# Side-chain changes in a minibinder against phosphoribosyl-AMP cyclohydrolase

The target is phosphoribosyl-AMP cyclohydrolase from Actinomycetota.

Target sequence: MVYNADGLVPAIAQCVDTGDILMMAWMNAESLRMTFAEGRMVYYSRSRSELWRKGDTSGDRQFVREAYYDCDGDTLLFKVDQEGRGACHTGERSCFYRAFGEDE

Starting binder: GRLRFYFFGEEREHPVMRAESKEEYEEARREARENPEERRARLRIAELAMSPDPEARREAERLAEELARKLRSPFARRMVIMIVLLFLQ

Predicted starting complex, target first:
């Protein structure tokens, strides 16, 4: 893995059953190990400087079925079984629901 | 080609983090729910694997091998081994 200057790597979560891109967040070495230890996504929150156990409060946990790194080893892809209503804190299935120009 | 690694004196192929079927994945999920000791063991292994102390890392490897032998799900076994084999160290 190629971590950036802050010790982080971007990770994409994709719904394994639908192919939907759900969200992108950051991971460090600890959160990556914890993801495999827990079998569910554990991200790193830059704003809180702490591990972010996705879904512990909301129930929207993301269980890992497949894990990949890209050709340069600087981006991760996890195909997950998305529990709950969705991946986004706004309640949306995917965090990518606003098109450029949509709210005009 | 997959990477090779040594684990308890045996050369092995690096685990592939892809469940071979939905059924294999679901088996791993059920096993984890039925066995809270498994989660505690995985968390201990992860803690040791993150240590800068080489003896702690070797202990993580021993515990991971021990746990992997007890697990029923092949996917769960691969996941446990992956805790100690992360591509970046």
């Amino acid at each position: 893995m190629v971590y950036n200057a802050d010790g982080l790597v971007p990770a994409i979560a994709q719904c394994v059953d639908t192919g939907d891109i759900l969200m992108m967040a950051w991971m460090n070495a600890e959160s990556l190990r914890m993801t495999f230890a827990e079998g569910r996504m554990v991200y790193y929150s830059r704003s809180r400087s702490e591990l972010w156990r996705k879904g512990d409060t909301s129930g929207d946990r993301q269980f890992v079925r497949e894990a990949y790194y890209d050709c340069d080893g600087d981006t991760l892809l996890f195909k997950v079984d998305q529990e709950g209503r969705g991946a986004c804190h706004t309640g949306e299935r995917s965090c990518f629901y606003r098109a450029f120009g949509e709210d005009e | 080609g997959r990477l090779r690694f040594y684990f308890f004196g045996e050369e092995r192929e690096h685990p592939v983090m892809r469940a071979e079927s939905k059924e294999e994945y679901e088996e791993a999920r059920r096993e984890a729910r039925e066995n809270p000791e498994e989660r505690r063991a995985r968390l201990r292994i992860a803690e040791l694997a993150m240590s800068p102390d080489p003896e702690a890392r070797r202990e993580a490897e021993r515990l991971a091998e021990e746990l992997a032998r007890k697990l029923r799900s092949p996917f769960a076994r691969r996941m446990v081994i992956m805790i100690v084999l992360l591509f970046l160290q």

All structures and binding effects described here are computed estimates that await experimental confirmation.

## Aspartate in place of Arg39

With aspartate in place of its Arg39, the binder is predicted to hold the target far more loosely than the starting design, the initial baseline. The arginine, in helix 2, forms a salt bridge with target Glu38, although it also lies near target Arg53. The mutant has no reliable bound structure, plausibly because reversing the charge turns attraction to Glu38 into repulsion.

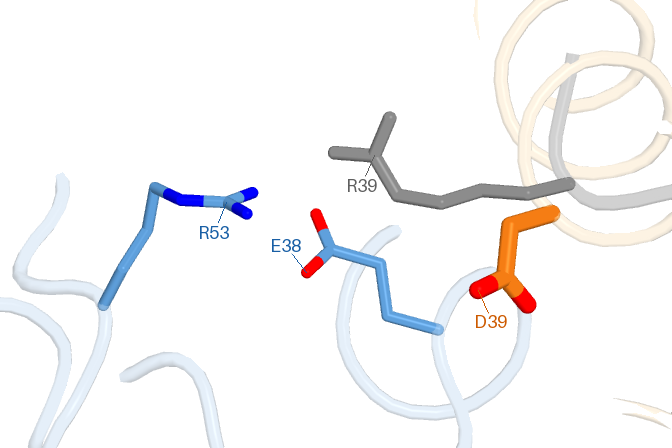
Aspartate (orange) in place of binder Arg39 (gray), with target Glu38 and Arg53 (blue). Only one of the repeated predictions is pictured each time, with dashes for its possible hydrogen bonds; some don't hold up in repeat predictions, and the text doesn't count them.

## Tyrosine in place of Arg29

Think of tyrosine in place of Arg29, in binder helix 1, as a predicted downgrade to binding. Arginine rests against target Phe63 and pairs with target Asp81. Tyrosine keeps the Phe63 contact and hydrogen-bonds to the backbone of target Gly39 and Val64, but the salt bridge disappears and binder Tyr25 leaves Val64. The new bonds apparently fail to repay these losses.

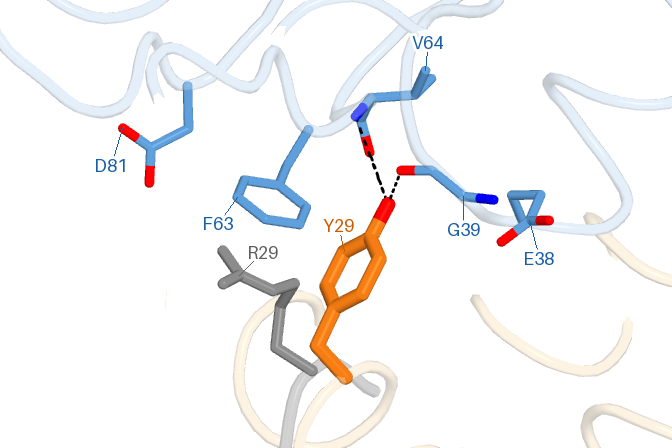
Tyrosine in place of binder Arg29, with target Gly39, Phe63, Val64 and Asp81.

## Tyrosine in place of Glu38, glutamate in place of Leu43

The mutant with tyrosine in place of binder Glu38 and glutamate in place of Leu43 looks, in the model, like a far worse binder than the baseline. Within helix 2, the binder's Glu38 has no lasting partner, whereas Leu43 lies against target Met34 and Glu38. No dependable complex emerges. An acid beside the target's glutamate is a likely liability, though the tyrosine may contribute.

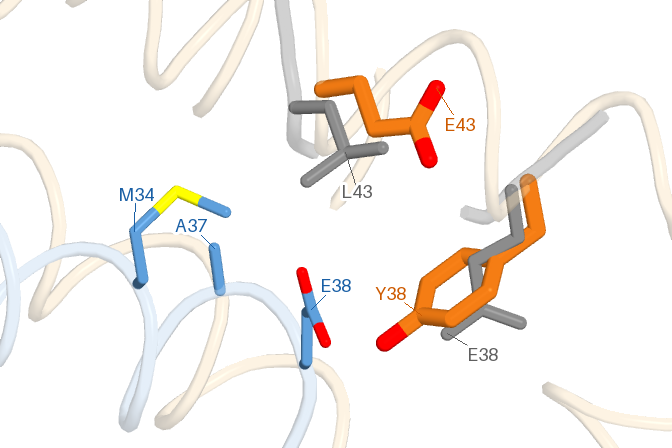
Tyrosine and glutamate in place of binder Glu38 and Leu43, with target Met34, Ala37 and Glu38.

## Aspartate in place of Leu43, arginine in place of Leu88

Calculations indicate that aspartate in place of binder Leu43, with arginine in place of Leu88, strongly disfavors complex formation. Aspartate exchanges leucine's packing for a negative charge near target Glu38. In the binder's tail, arginine gives up leucine's contacts with target Met1 and Tyr3 and finds no steady replacement. Either change could account for the decline.

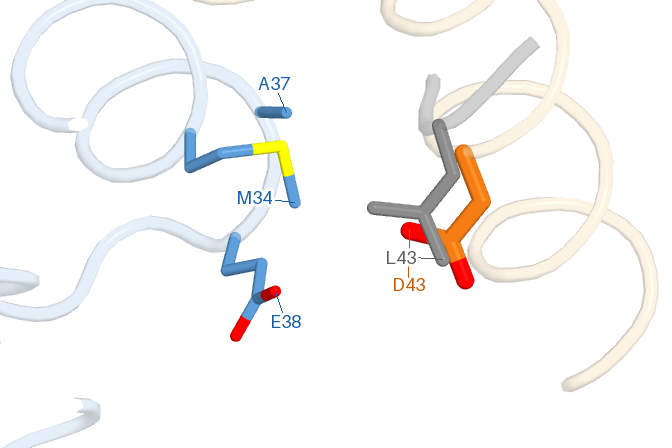
Aspartate in place of binder Leu43, with target Met34, Ala37 and Glu38.

## Phenylalanine in place of Met79, valine in place of Phe87

With phenylalanine in place of its Met79 and valine in place of Phe87, the binder is expected to hold on about as tightly as the baseline. The new ring in helix 4 keeps methionine's contact with target Phe36 and reaches target Gly39 and Val64. Meanwhile, binder position 87 loses target Tyr69, and binder Tyr25 loses Val64. Gains and losses may cancel, and neither change is kept.

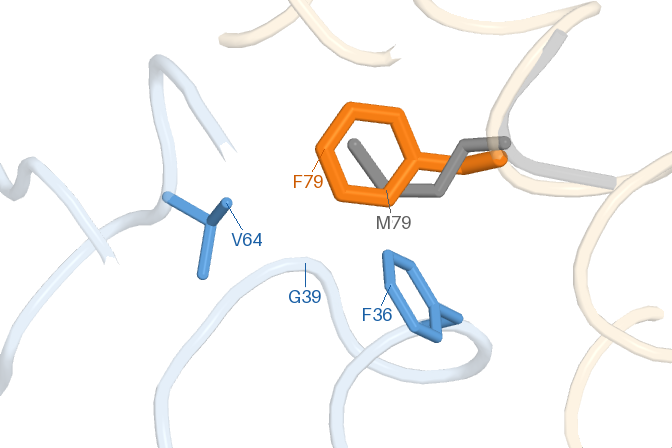
Phenylalanine in place of binder Met79, with target Phe36, Gly39 and Val64.

## Lysine in place of Tyr25, asparagine in place of Arg39

Lysine in place of binder Tyr25, with asparagine in place of Arg39, amounts to a large downgrade in computed binding. Tyr25, in helix 1, lies across target Phe63, Val64 and Arg65 and hydrogen-bonds to target Asp81. The mutant cannot be placed with confidence, perhaps because it lacks both this ring and the charge that pairs with target Glu38.

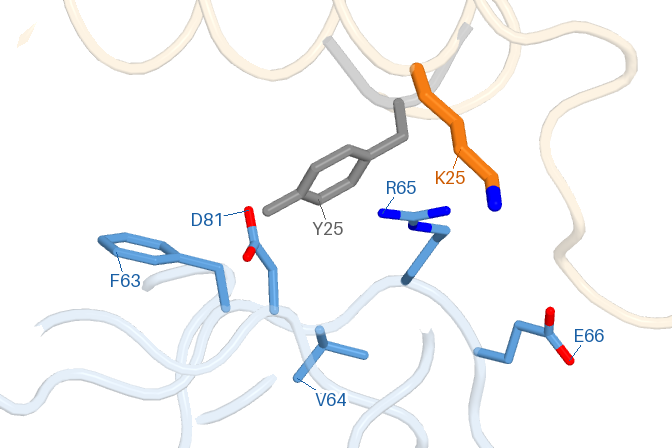
Lysine in place of binder Tyr25, overlaid on the earlier pose, with target Phe63, Val64, Arg65 and Asp81.

## Glutamate in place of Leu43

With only glutamate in place of Leu43, the modelled mutant looks like a worse binder than the baseline. Packing against target Met34 and Glu38 gives way to a like charge near Glu38. Binder Arg39 loses its salt bridge, binder Ala49 leaves target Arg33, and the backbone of binder Ile83 no longer bonds to that arginine. Local repulsion seems to unsettle the neighboring interface.

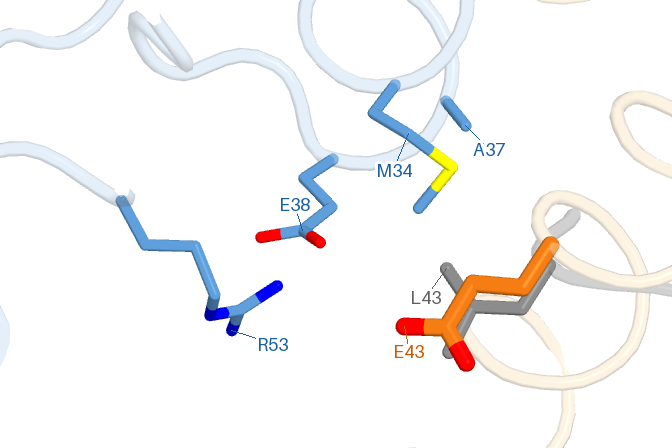
Glutamate in place of binder Leu43, with target Met34, Ala37, Glu38 and Arg53.

## Methionine in place of Ile83

By calculation, methionine in place of Ile83, in binder helix 4, disfavors complex formation. Isoleucine touches target Phe36 and Ala37 while its backbone hydrogen-bonds to target Arg33. Methionine retains only Ala37, and binder Ala49 and Met79 lose Arg33 and Phe36, respectively. The stiffer, branched isoleucine may seat the helix better.

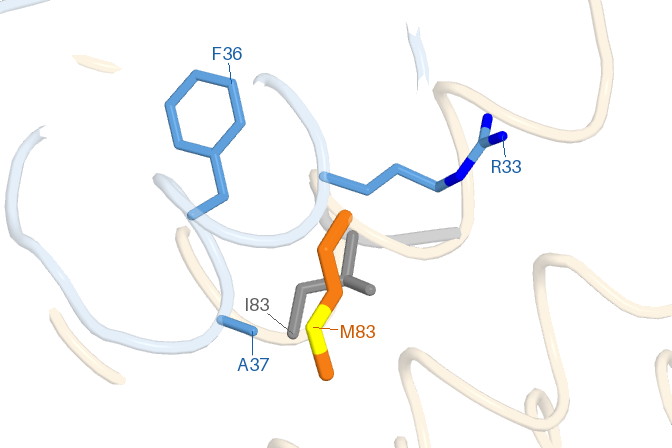
Methionine in place of binder Ile83, with target Arg33, Phe36 and Ala37.

## Glycine in place of His14, phenylalanine in place of Met79

With glycine in place of its His14 and phenylalanine in place of Met79, the binder is predicted to grip far more loosely than the baseline. Met79 touches target Phe36, but His14 has no steady partner, so contacts do not explain the absence of a credible complex. Glycine may loosen its loop, although its effect is not isolated.

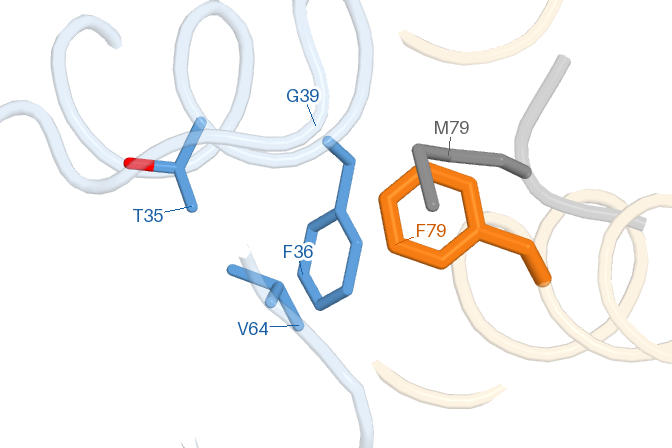
Phenylalanine in place of binder Met79, with target Thr35, Phe36, Gly39 and Val64.

## Phenylalanine in place of Arg18, valine in place of Ala49

Regard phenylalanine in place of binder Arg18, with valine in place of Ala49, as a large predicted downgrade. Arg18, in a loop, leans on target Glu66, and Ala49, in helix 2, meets target Arg33. The mutant's placement is uncertain. A nonpolar ring may suit the acidic neighbor poorly, but the two changes cannot be separated.

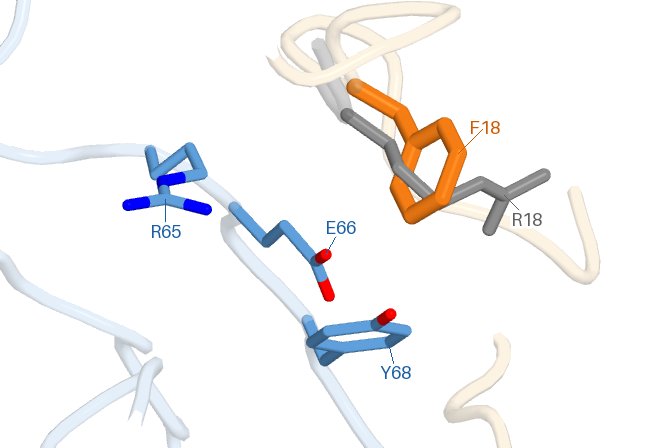
Phenylalanine in place of binder Arg18, with target Arg65, Glu66 and Tyr68.

## Leucine in place of Phe75, arginine in place of Ile83

The mutant with leucine in place of Phe75 and arginine in place of Ile83 looks, by prediction, like a much poorer binder than the baseline. In helix 4, Phe75 lies against target Arg65, and Ile83 against target Phe36 and Ala37. No trustworthy arrangement is found. Burying a charge on that nonpolar patch could be costly, as could removing the ring beside Arg65.

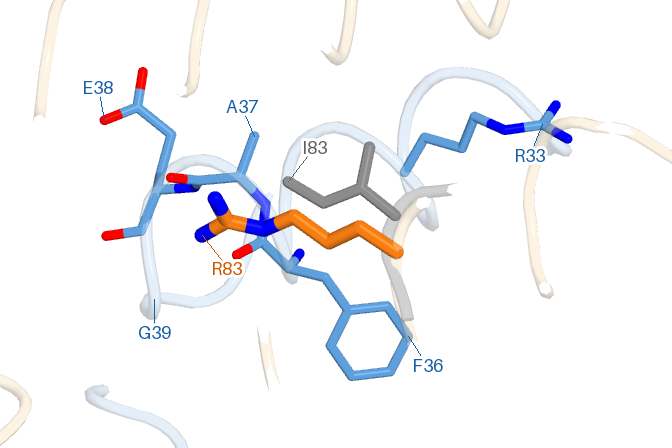
Arginine in place of binder Ile83, overlaid on the earlier pose, with target Arg33, Phe36 and Ala37.

## Methionine in place of Ala19, aspartate in place of Lys22

Calculations indicate that methionine in place of binder Ala19, with aspartate in place of Lys22, strongly disfavors association. Ala19 shares a backbone hydrogen bond with target Arg65, and Lys22 rests against that arginine despite their like charges. An acid might seem complementary, yet no convincing complex results. Added bulk at the backbone pairing or the loss of lysine's packing may be responsible.

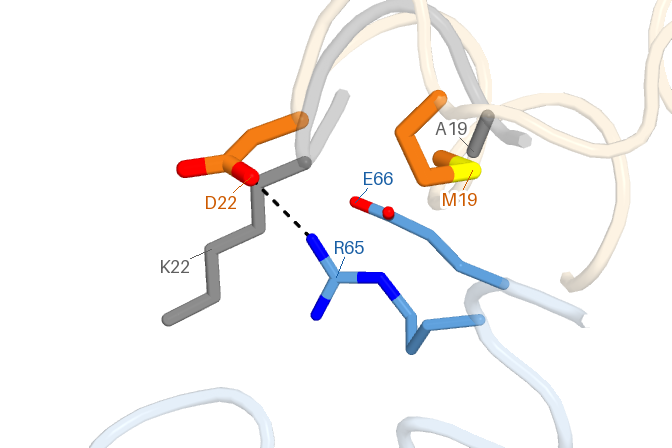
Methionine and aspartate in place of binder Ala19 and Lys22, with target Arg65 and Glu66.

## Methionine in place of Phe87

With methionine in place of its Phe87, the binder's predicted hold is about as tight as the baseline's. The ring's contact with target Tyr69 is lost, methionine only grazes target Arg33, and binder Ala49 leaves that arginine. The Tyr69 contact thus appears dispensable here. The change is not kept.

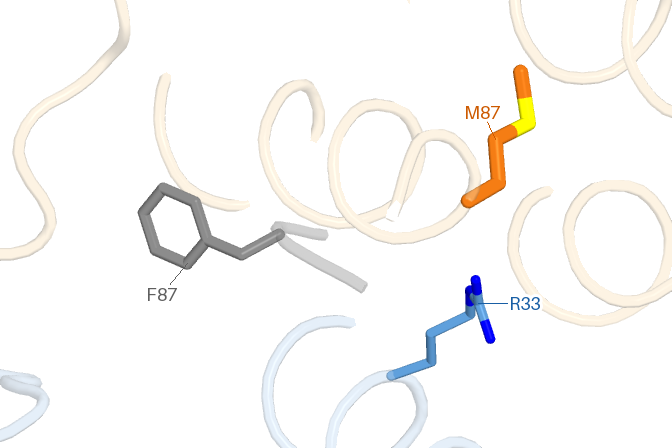
Methionine in place of binder Phe87, with target Arg33 and the old binder overlaid on the new pose.

## Glutamate in place of Met50, phenylalanine in place of Met79

Think of glutamate in place of binder Met50, with phenylalanine in place of Met79, as a severe downgrade in modelled binding. Met50, in helix 2, lies against target Glu30 and Arg33, and Met79 against target Phe36. The mutant lacks a well-defined binding mode. Repulsion from Glu30 is plausible, though neither change is tested alone.

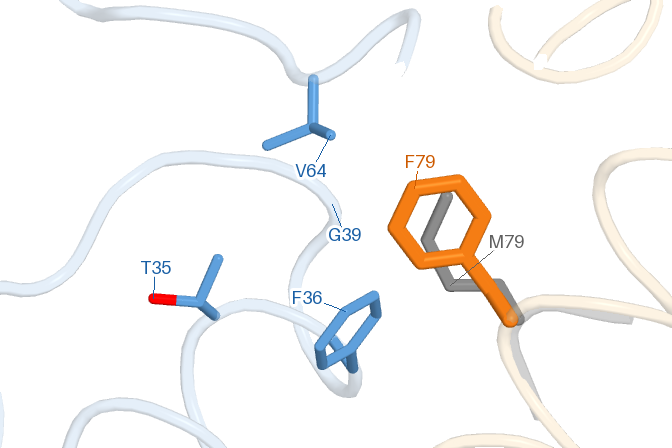
Phenylalanine in place of binder Met79, with target Thr35, Phe36, Gly39 and Val64.

## Glutamine in place of Leu86

The mutant with glutamine in place of Leu86 looks, in the calculations, like a better binder than the baseline. Leucine, in the binder's tail, nestles against target Leu32, Arg33 and Phe36. Glutamine makes no persistent contact, and binder Tyr25 also loses target Phe63 and Val64, so the contacts do not explain the gain. This mutant becomes the baseline.

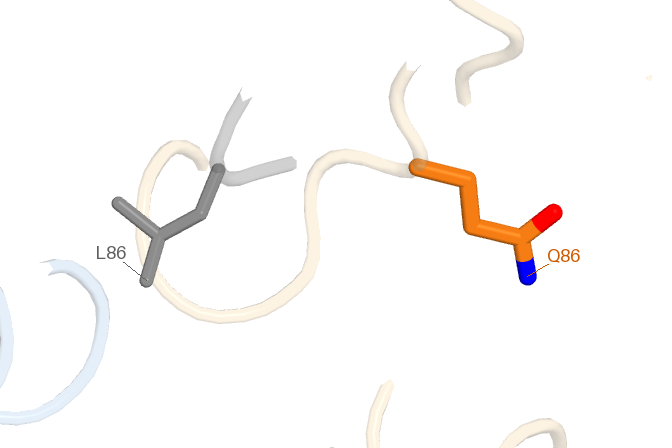
Glutamine in place of binder Leu86, with the old binder overlaid on the new pose and no target residue near enough to draw.

## Tyrosine in place of Arg42

Tyrosine in place of Arg42, in binder helix 2, is calculated to disfavor complex formation strongly relative to the new baseline. Arginine lies against target Ala37, while the mutant yields no reliable placement. A broad, rigid ring may fit poorly where a flexible chain is accommodated.

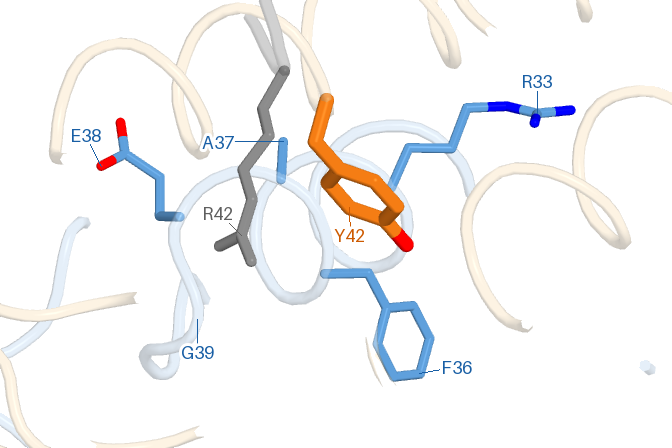
Tyrosine in place of binder Arg42, overlaid on the earlier pose, with target Phe36, Ala37 and Glu38.

## Valine in place of His14, tyrosine in place of Ala49

With valine in place of its His14 and tyrosine in place of Ala49, the binder is predicted to hold the target far more tightly than the baseline. Valine drops histidine's faint contact with target Tyr69. Tyrosine, like alanine, meets target Arg33, but offers an aromatic face that may suit arginine.

Elsewhere, the backbones of binder Leu85 and Leu88 gain hydrogen bonds to target Arg33 and Tyr3, respectively, and binder Phe87 gains contact with Tyr69. The charge of binder Lys22 no longer crowds target Arg65. Both changes are kept, and neither can be credited alone.

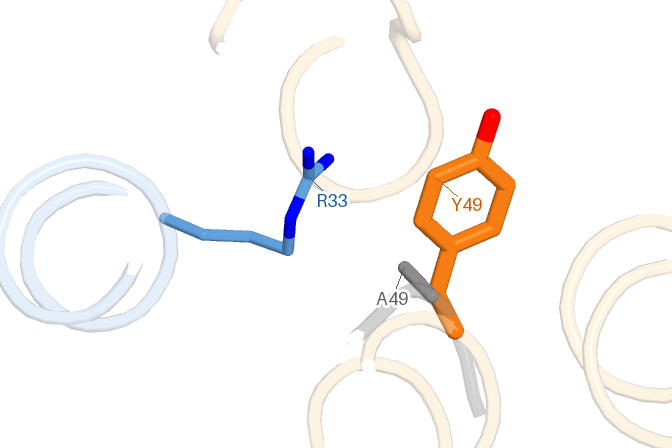
Tyrosine in place of binder Ala49, with target Arg33.

## What the target asks of a binder

The best design carries Val14, Tyr49 and Gln86. It is predicted to bind far better than the start, through a confidently modelled interface.

Final binder: GRLRFYFFGEEREVPVMRAESKEEYEEARREARENPEERRARLRIAELYMSPDPEARREAERLAEELARKLRSPFARRMVIMIVLQFLQ

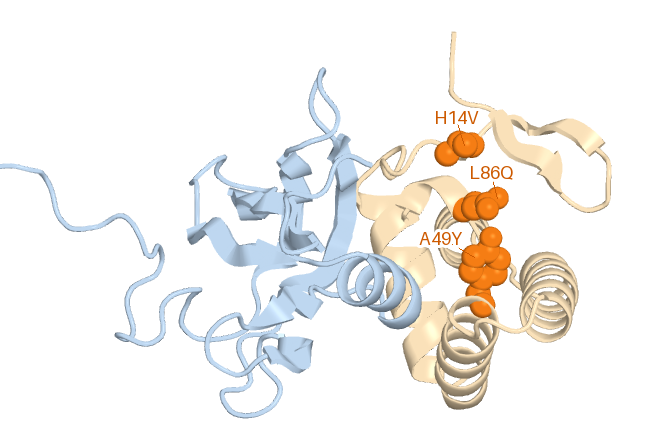
The final complex, with the target pale blue, the binder pale orange and the changed side chains as orange spheres.

The predictions favor nonpolar side chains against the target's helix. Binder Met79, Met82, Ile83 and Leu88 gather around target Phe36, with isoleucine preferred to methionine at 83. Leu88 now touches the patch that Leu86 originally occupies, suggesting that the tail can rearrange and leave position 86 polar. Binder Tyr49, favored together with Val14, joins Met50 against target Arg33.

They also favor keeping binder Arg29 and Arg39 opposite target Asp81 and Glu38, with leucine at binder position 43 and arginine at 42. Along the target's strands, binder Met17 and Ala19 pair through the backbone with target Ala67 and Arg65, while the rings of binder Tyr25 and Phe75 lie against Arg65.

The changes most clearly disfavored are acids at binder positions 39 and 43 and tyrosine at 29 or 42. Glycine at 14 and new charges at 25, 50 or 83 also merit caution, although that evidence comes only from paired changes.